# Side-chain substitutions in a nanobody against a bacterial stress-response A/B barrel protein

Target sequence: MIRHCVFIRFKPTISPAYKAELFNEIDSLKDRLPGMAAVHIGTNVSPEEGMDKGFGDGFIVDFEDSFSRDAYLADPEHRETGARLVAAAEGGIAGILVYDLETDD

Starting nanobody (VHH) sequence: EVQLVESGGGVVQPGGSLRLSCAASGFLSSFNKAYWYRQAAGIERELIATINSRGDAGYVDSVKGRFTISRDNSENTMYLQMNSLRAEDTGLYYCARLDFLNFLFIYWGQGTLVTVSS

The target is a bacterial stress-response A/B barrel domain-containing protein, and the site is a helical surface on it. Hydrophobic F67, L73 and V86 lie there alongside acidic D70 and basic R69 and R79. The nanobody meets the region around target F67 and D70 with CDR1, CDR2 and its framework, while CDR3 covers target L73, R79 and V86. Numbering is sequential along each chain and follows no antibody scheme.

All structures and binding effects are computed rather than measured, and may be mistaken. Each step makes one substitution in the best design so far.

## 1. T50K

Binder T50, in CDR2, rests against target F67 and D70 and hydrogen-bonds to the latter. With lysine here, the design is far less likely to bind, by the model. No reliable complex emerges. Although lysine's charge complements the aspartate, its length probably cannot be accommodated, and threonine stays.

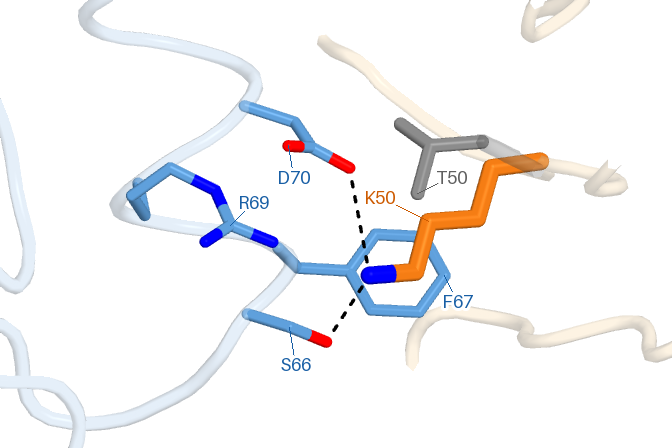
T50K beside target S66, F67, R69 and D70, with the old side chain in gray, the new one in orange and target residues in blue. Here and below, any dashes link polar atoms that lie close in one sampled model; the description keeps to bonds found in a majority of the models.

## 2. F100D

In CDR3, binder F100 lays its ring against target L73. Aspartate is computed to be highly unfavorable and is set aside. The variant has no convincing placement, plausibly because a charged group is costly to bury against leucine.

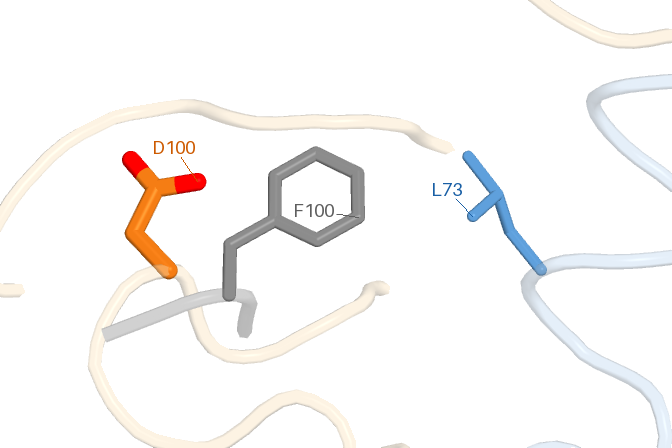
F100D near target L73, with the variant overlaid on the earlier design's pose.

## 3. L104F

Binder L104, also in CDR3, only grazes target R79. The phenylalanine variant underperforms severely in silico, so leucine remains. Its binding geometry is uncertain; a rigid ring may not fit where the smaller leucine does.

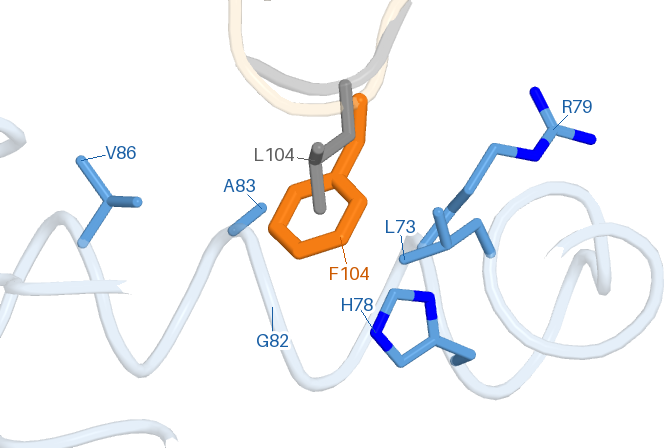
L104F among target L73, H78, R79, G82, A83 and V86.

## 4. L98W

Tryptophan replaces binder L98, a CDR3 residue nestled against target L73. The result is expected to be a much weaker binder and is dropped. The model cannot place it with confidence, which suggests that the indole needs more room than is available.

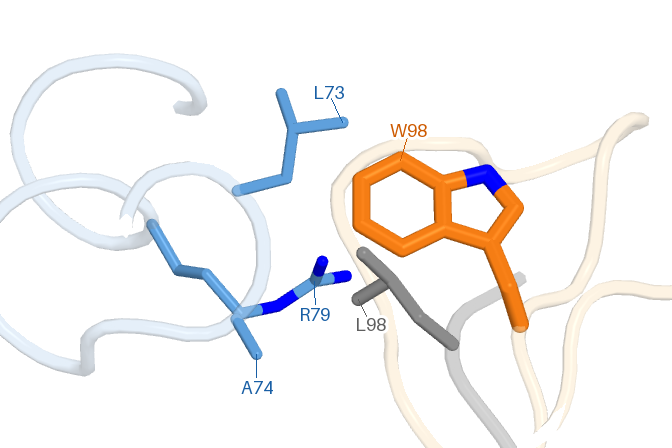
L98W with target L73, A74 and R79.

## 5. K33Q

Binder K33, in CDR1, lies against target D70 and forms a salt bridge with it, while also sitting near positively charged target R69. The glutamine variant outperforms the start by a wide margin in silico and becomes the best design so far. Q33 hydrogen-bonds to D70. The neutral amide probably keeps the aspartate engaged while escaping repulsion from R69, a relief that appears to outweigh the lost salt bridge.

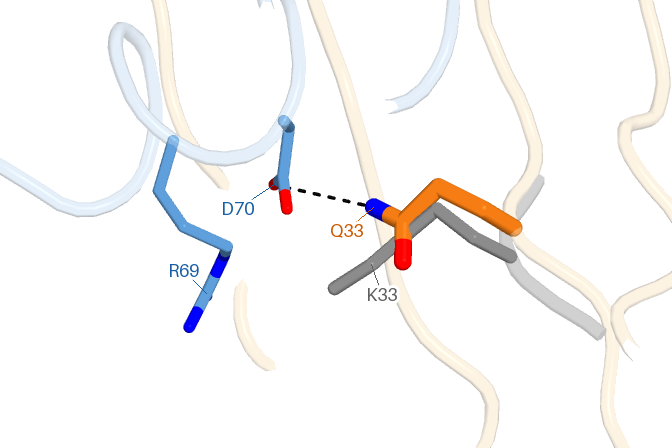
K33Q beside target R69 and D70.

## 6. G58N

Binder G58, in CDR2, has no side chain and only marginal contact with target F67. Asparagine is computed to be favorable and is carried forward with Q33. N58 settles against target S66 and F67 and hydrogen-bonds to D70, while binder T50 loses its contact with F67. The small amide seems to fill unused space and bring a donor within reach of the aspartate.

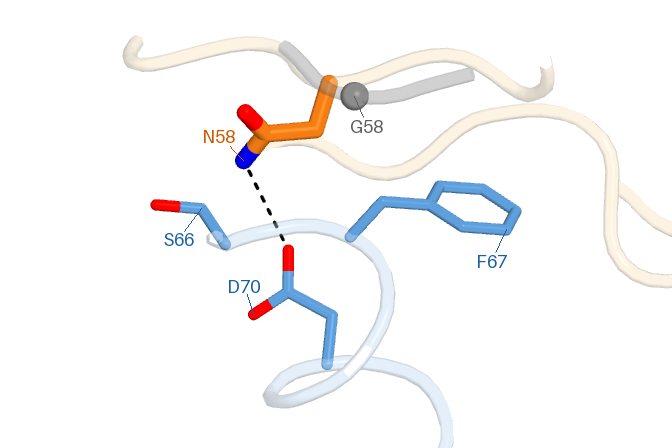
G58N with target S66, F67 and D70.

## 7. N58R

Arginine replaces binder N58, which touches target S66 and F67 and hydrogen-bonds to D70. By the model, this variant is much less likely to bind, and asparagine stays. R58 still lies against S66 and F67 but lacks the hydrogen bond. Its long chain presumably positions the charged tip poorly for the aspartate.

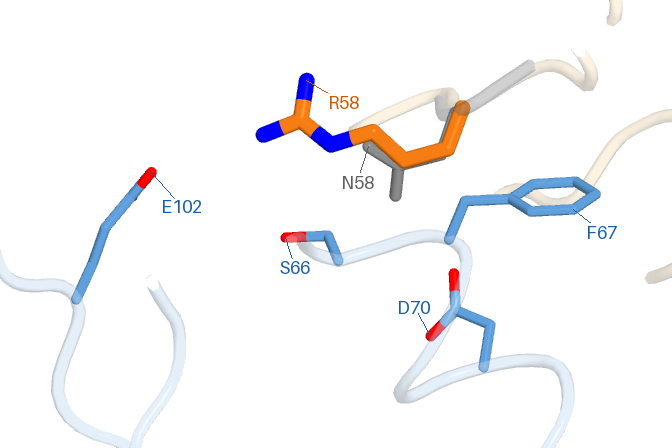
N58R with target S66, F67, D70 and E102.

## 8. I106E

Binder I106, in CDR3, leans on target R79. Glutamate gives what is expected to be a weaker binder and is not kept. E106 makes no lasting target contact, despite the prospect of a salt bridge. Binder Y35 loses its hydrogen bond and packing with target D70, although binder T50 regains target F67 and binder F103 reaches target G82 and A83. Nonpolar contact with R79 may hold the interface in position better than an opposite charge does.

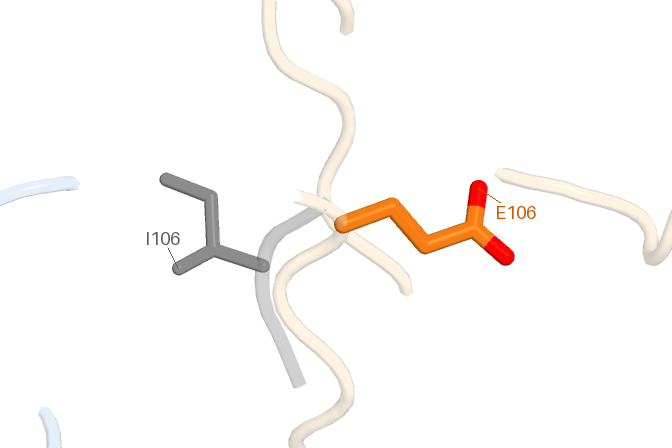
I106E with the old binder overlaid on the new pose and no target residue near enough to draw.

## 9. N58F

Phenylalanine now takes the place of binder N58, the neighbor of target S66 and F67 and hydrogen-bond partner of D70. It is computed to be strongly unfavorable and is discarded. The ring touches S66 and F67 but cannot supply the hydrogen bond. Together with the arginine result, this suggests that packing alone is insufficient here and that a compact donor matters.

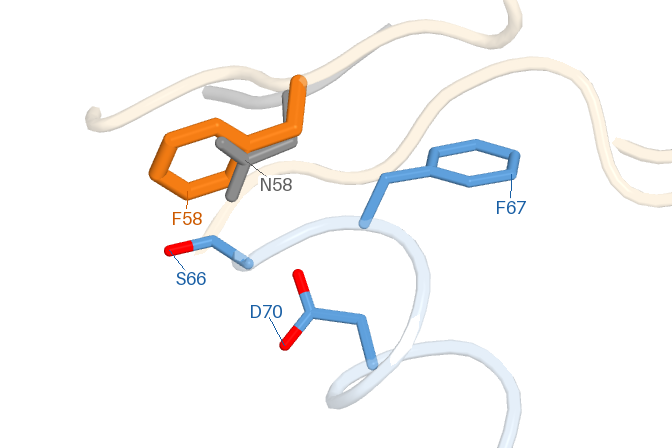
N58F beside target S66, F67 and D70.

## 10. Y59I

Binder Y59, in CDR2, just brushes target F67. The isoleucine variant performs about equally in silico, and tyrosine is retained. I59 makes the same faint contact, so this side chain probably contributes little to the interface.

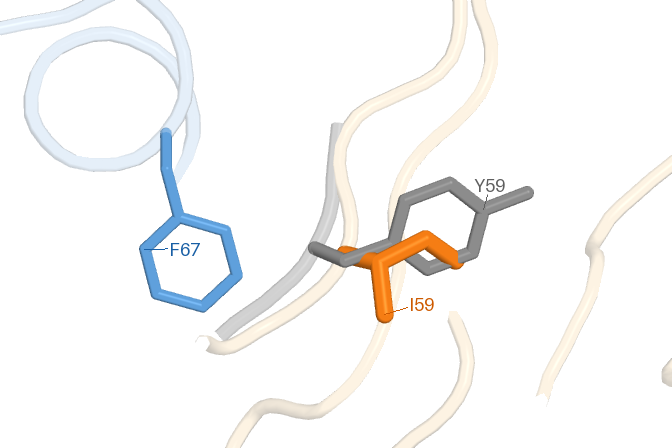
Y59I near target F67.

## 11. L98Q

Binder L98, in contact with target L73, becomes glutamine, which is similar in size but polar. The variant underperforms markedly in silico and is dropped. Q98 leaves L73 and only skims target R79. Binder F100 also loses L73 and binder Y35 disengages from target D70, though binder L104 gains target A83. Given the tryptophan result, position 98 appears to need both moderate size and hydrophobic character.

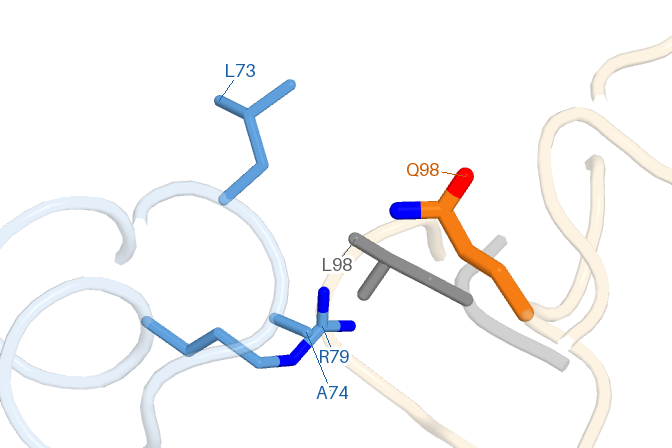
L98Q with target L73, A74 and R79.

## 12. Y35R

Binder Y35, in CDR1, lies across target D70 and A74 and hydrogen-bonds to the D70 backbone. Arginine makes the design far less likely to bind, by the model, so tyrosine stays. No dependable pose is found. A flexible, charged chain is probably a poor substitute for a ring that provides packing surface and holds a hydroxyl in place.

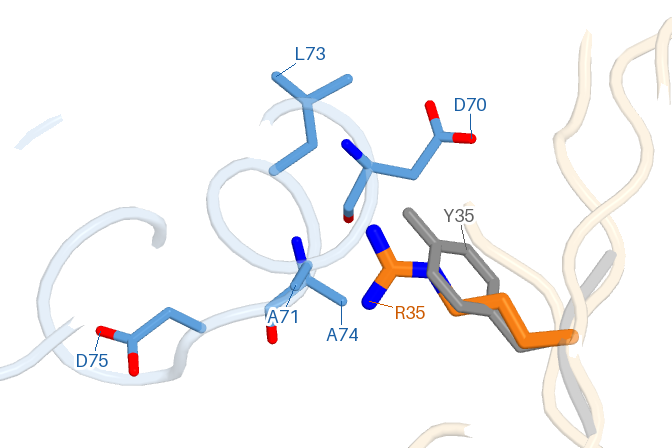
Y35R overlaid on the earlier design's pose, with target D70, A71, L73, A74 and D75.

## 13. T50W

Binder T50 now contacts target D70 through packing and a hydrogen bond. With tryptophan, the design is expected to be a far weaker binder, and threonine is kept. The complex is again poorly defined. Lysine and tryptophan differ in chemistry but both exceed threonine in size, which points to limited space.

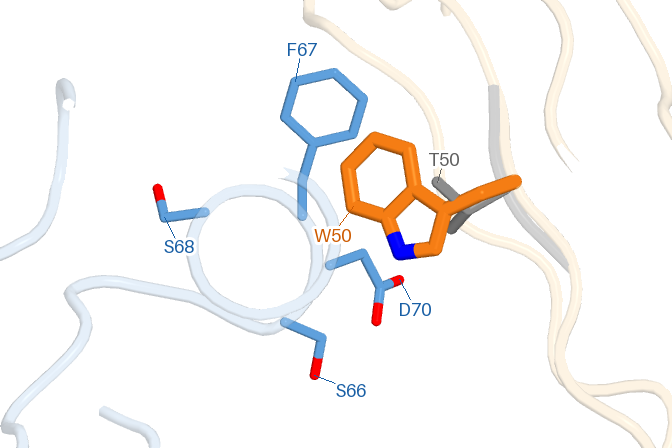
T50W overlaid on the earlier design's pose, with target S66, F67, S68 and D70.

## 14. L101V

Binder L101, in CDR3, makes glancing contact with target I93. Valine is computed to be roughly neutral, and leucine remains. V101 touches I93 just as lightly, suggesting that either aliphatic side chain serves here.

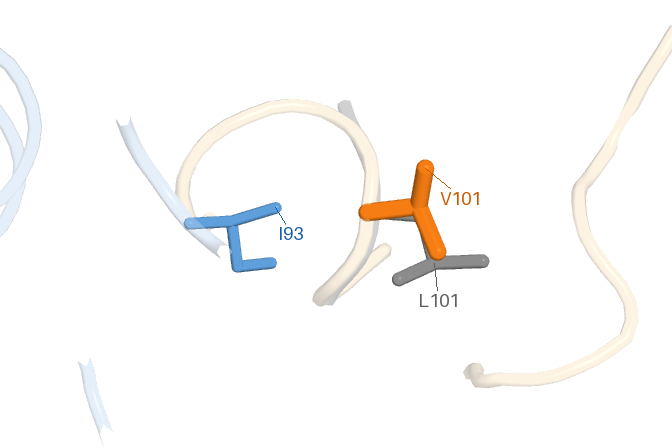
L101V near target I93.

## 15. Q33R

Arginine replaces binder Q33, a hydrogen-bond partner of target D70. In silico, the variant falls far short of the best design so far and is set aside. R33 lies against D70 and forms a salt bridge, but brings positive charge close to target R69. Lysine behaves the same way, strengthening the inference that repulsion dominates at this position.

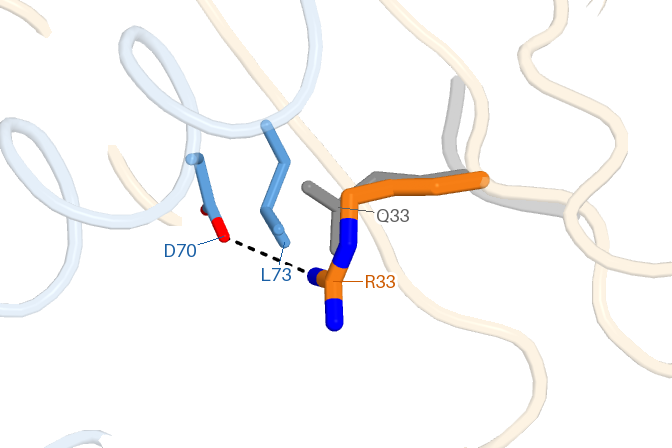
Q33R with target D70 and L73.

## 16. Y35Q

Glutamine replaces binder Y35, which covers target D70 and A74 and bonds to the D70 backbone. The substitution is computed to be unfavorable and is not adopted. Q35 retains only a faint contact with A74. It is likely too short to reproduce tyrosine's hydrogen bond and, like arginine, lacks the aromatic ring.

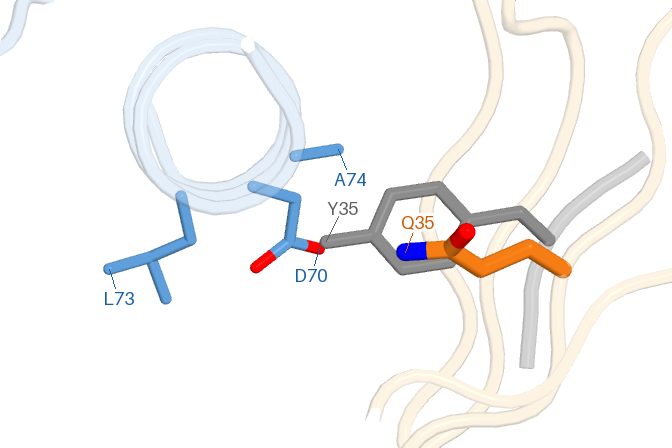
Y35Q with target D70, L73 and A74.

## 17. F105A

Binder F105, in CDR3, has no persistent contact with the target. The alanine variant is expected to be a stronger binder and becomes the best design so far. A105 itself scarcely reaches target R79, but binder F103 gains contact with target A83. Removing the bulky ring may let the loop settle more closely against the helix.

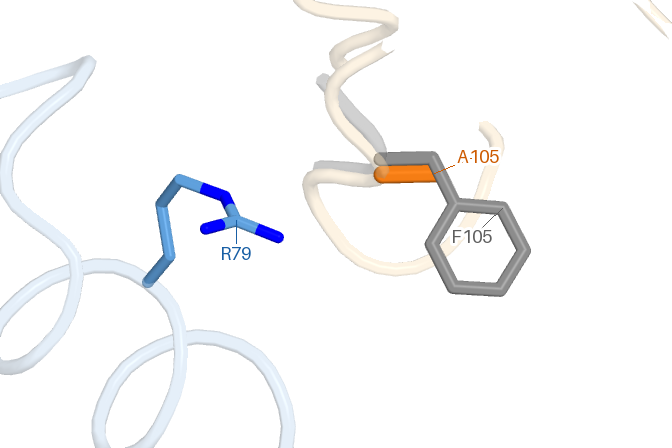
F105A near target R79.

## 18. I106T

Binder I106, resting on target R79, becomes threonine, which is also branched but smaller and polar. By the model, binding is much less likely, so isoleucine stays. T106 hydrogen-bonds to R79, and binder F103 gains target G82. However, binder L104 loses its backbone hydrogen bond to R79, binder Y35 its bond to the target D70 backbone, and binder L98 its contact with target L73. As with glutamate, a polar residue here seems to unsettle contacts across the interface.

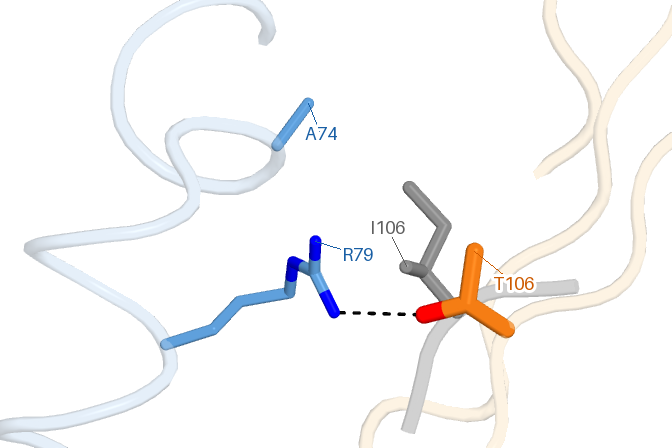
I106T with target A74 and R79.

## The best design and what the target favors

The best design overall carries K33Q, G58N and F105A. It far outperforms the start in silico, and its interface is predicted with confidence.

Final sequence: EVQLVESGGGVVQPGGSLRLSCAASGFLSSFNQAYWYRQAAGIERELIATINSRGDANYVDSVKGRFTISRDNSENTMYLQMNSLRAEDTGLYYCARLDFLNFLAIYWGQGTLVTVSS

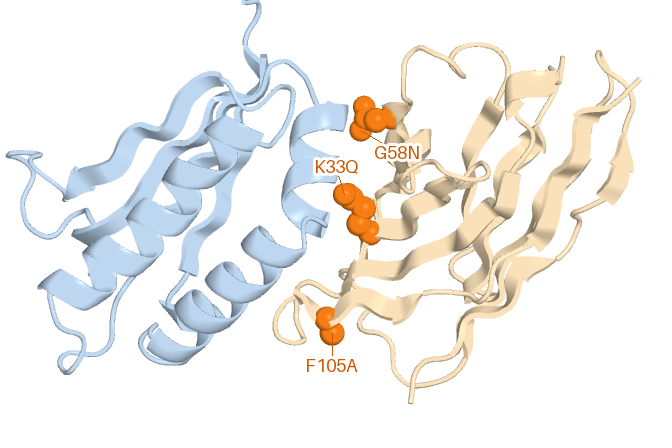
The final complex, with the target in pale blue, the binder in pale orange and the side chains that differ from the start as orange spheres.

Around target D70, the predictions favor neutral hydrogen-bonding side chains of suitable reach: binder glutamine at 33, tyrosine at 35, threonine at 50 and asparagine at 58. Binder framework residues L47 and V60 add hydrophobic contact with target F67, though neither is varied here.

Over the rest of the site, the predictions favor a largely hydrophobic CDR3. In the final model, binder L98 and F100 cover target L73, binder L101 meets target I93, and binder F103 spans target A83, V86 and A87. Binder L98, L104 and I106 lie against target R79, with L104 also bonding to it through the backbone and touching target G82. Alanine is preferred to phenylalanine at binder position 105, while positions 59 and 101 tolerate the substitutions tried.

The predictions argue against positive charge at binder position 33, larger side chains at 50, 58, 98 and 104, loss of the tyrosine at 35, and polar or charged residues at 98, 100 and 106. Although the site carries charges, the modelled preference is for well-fitted neutral donors and nonpolar packing over simple charge pairing.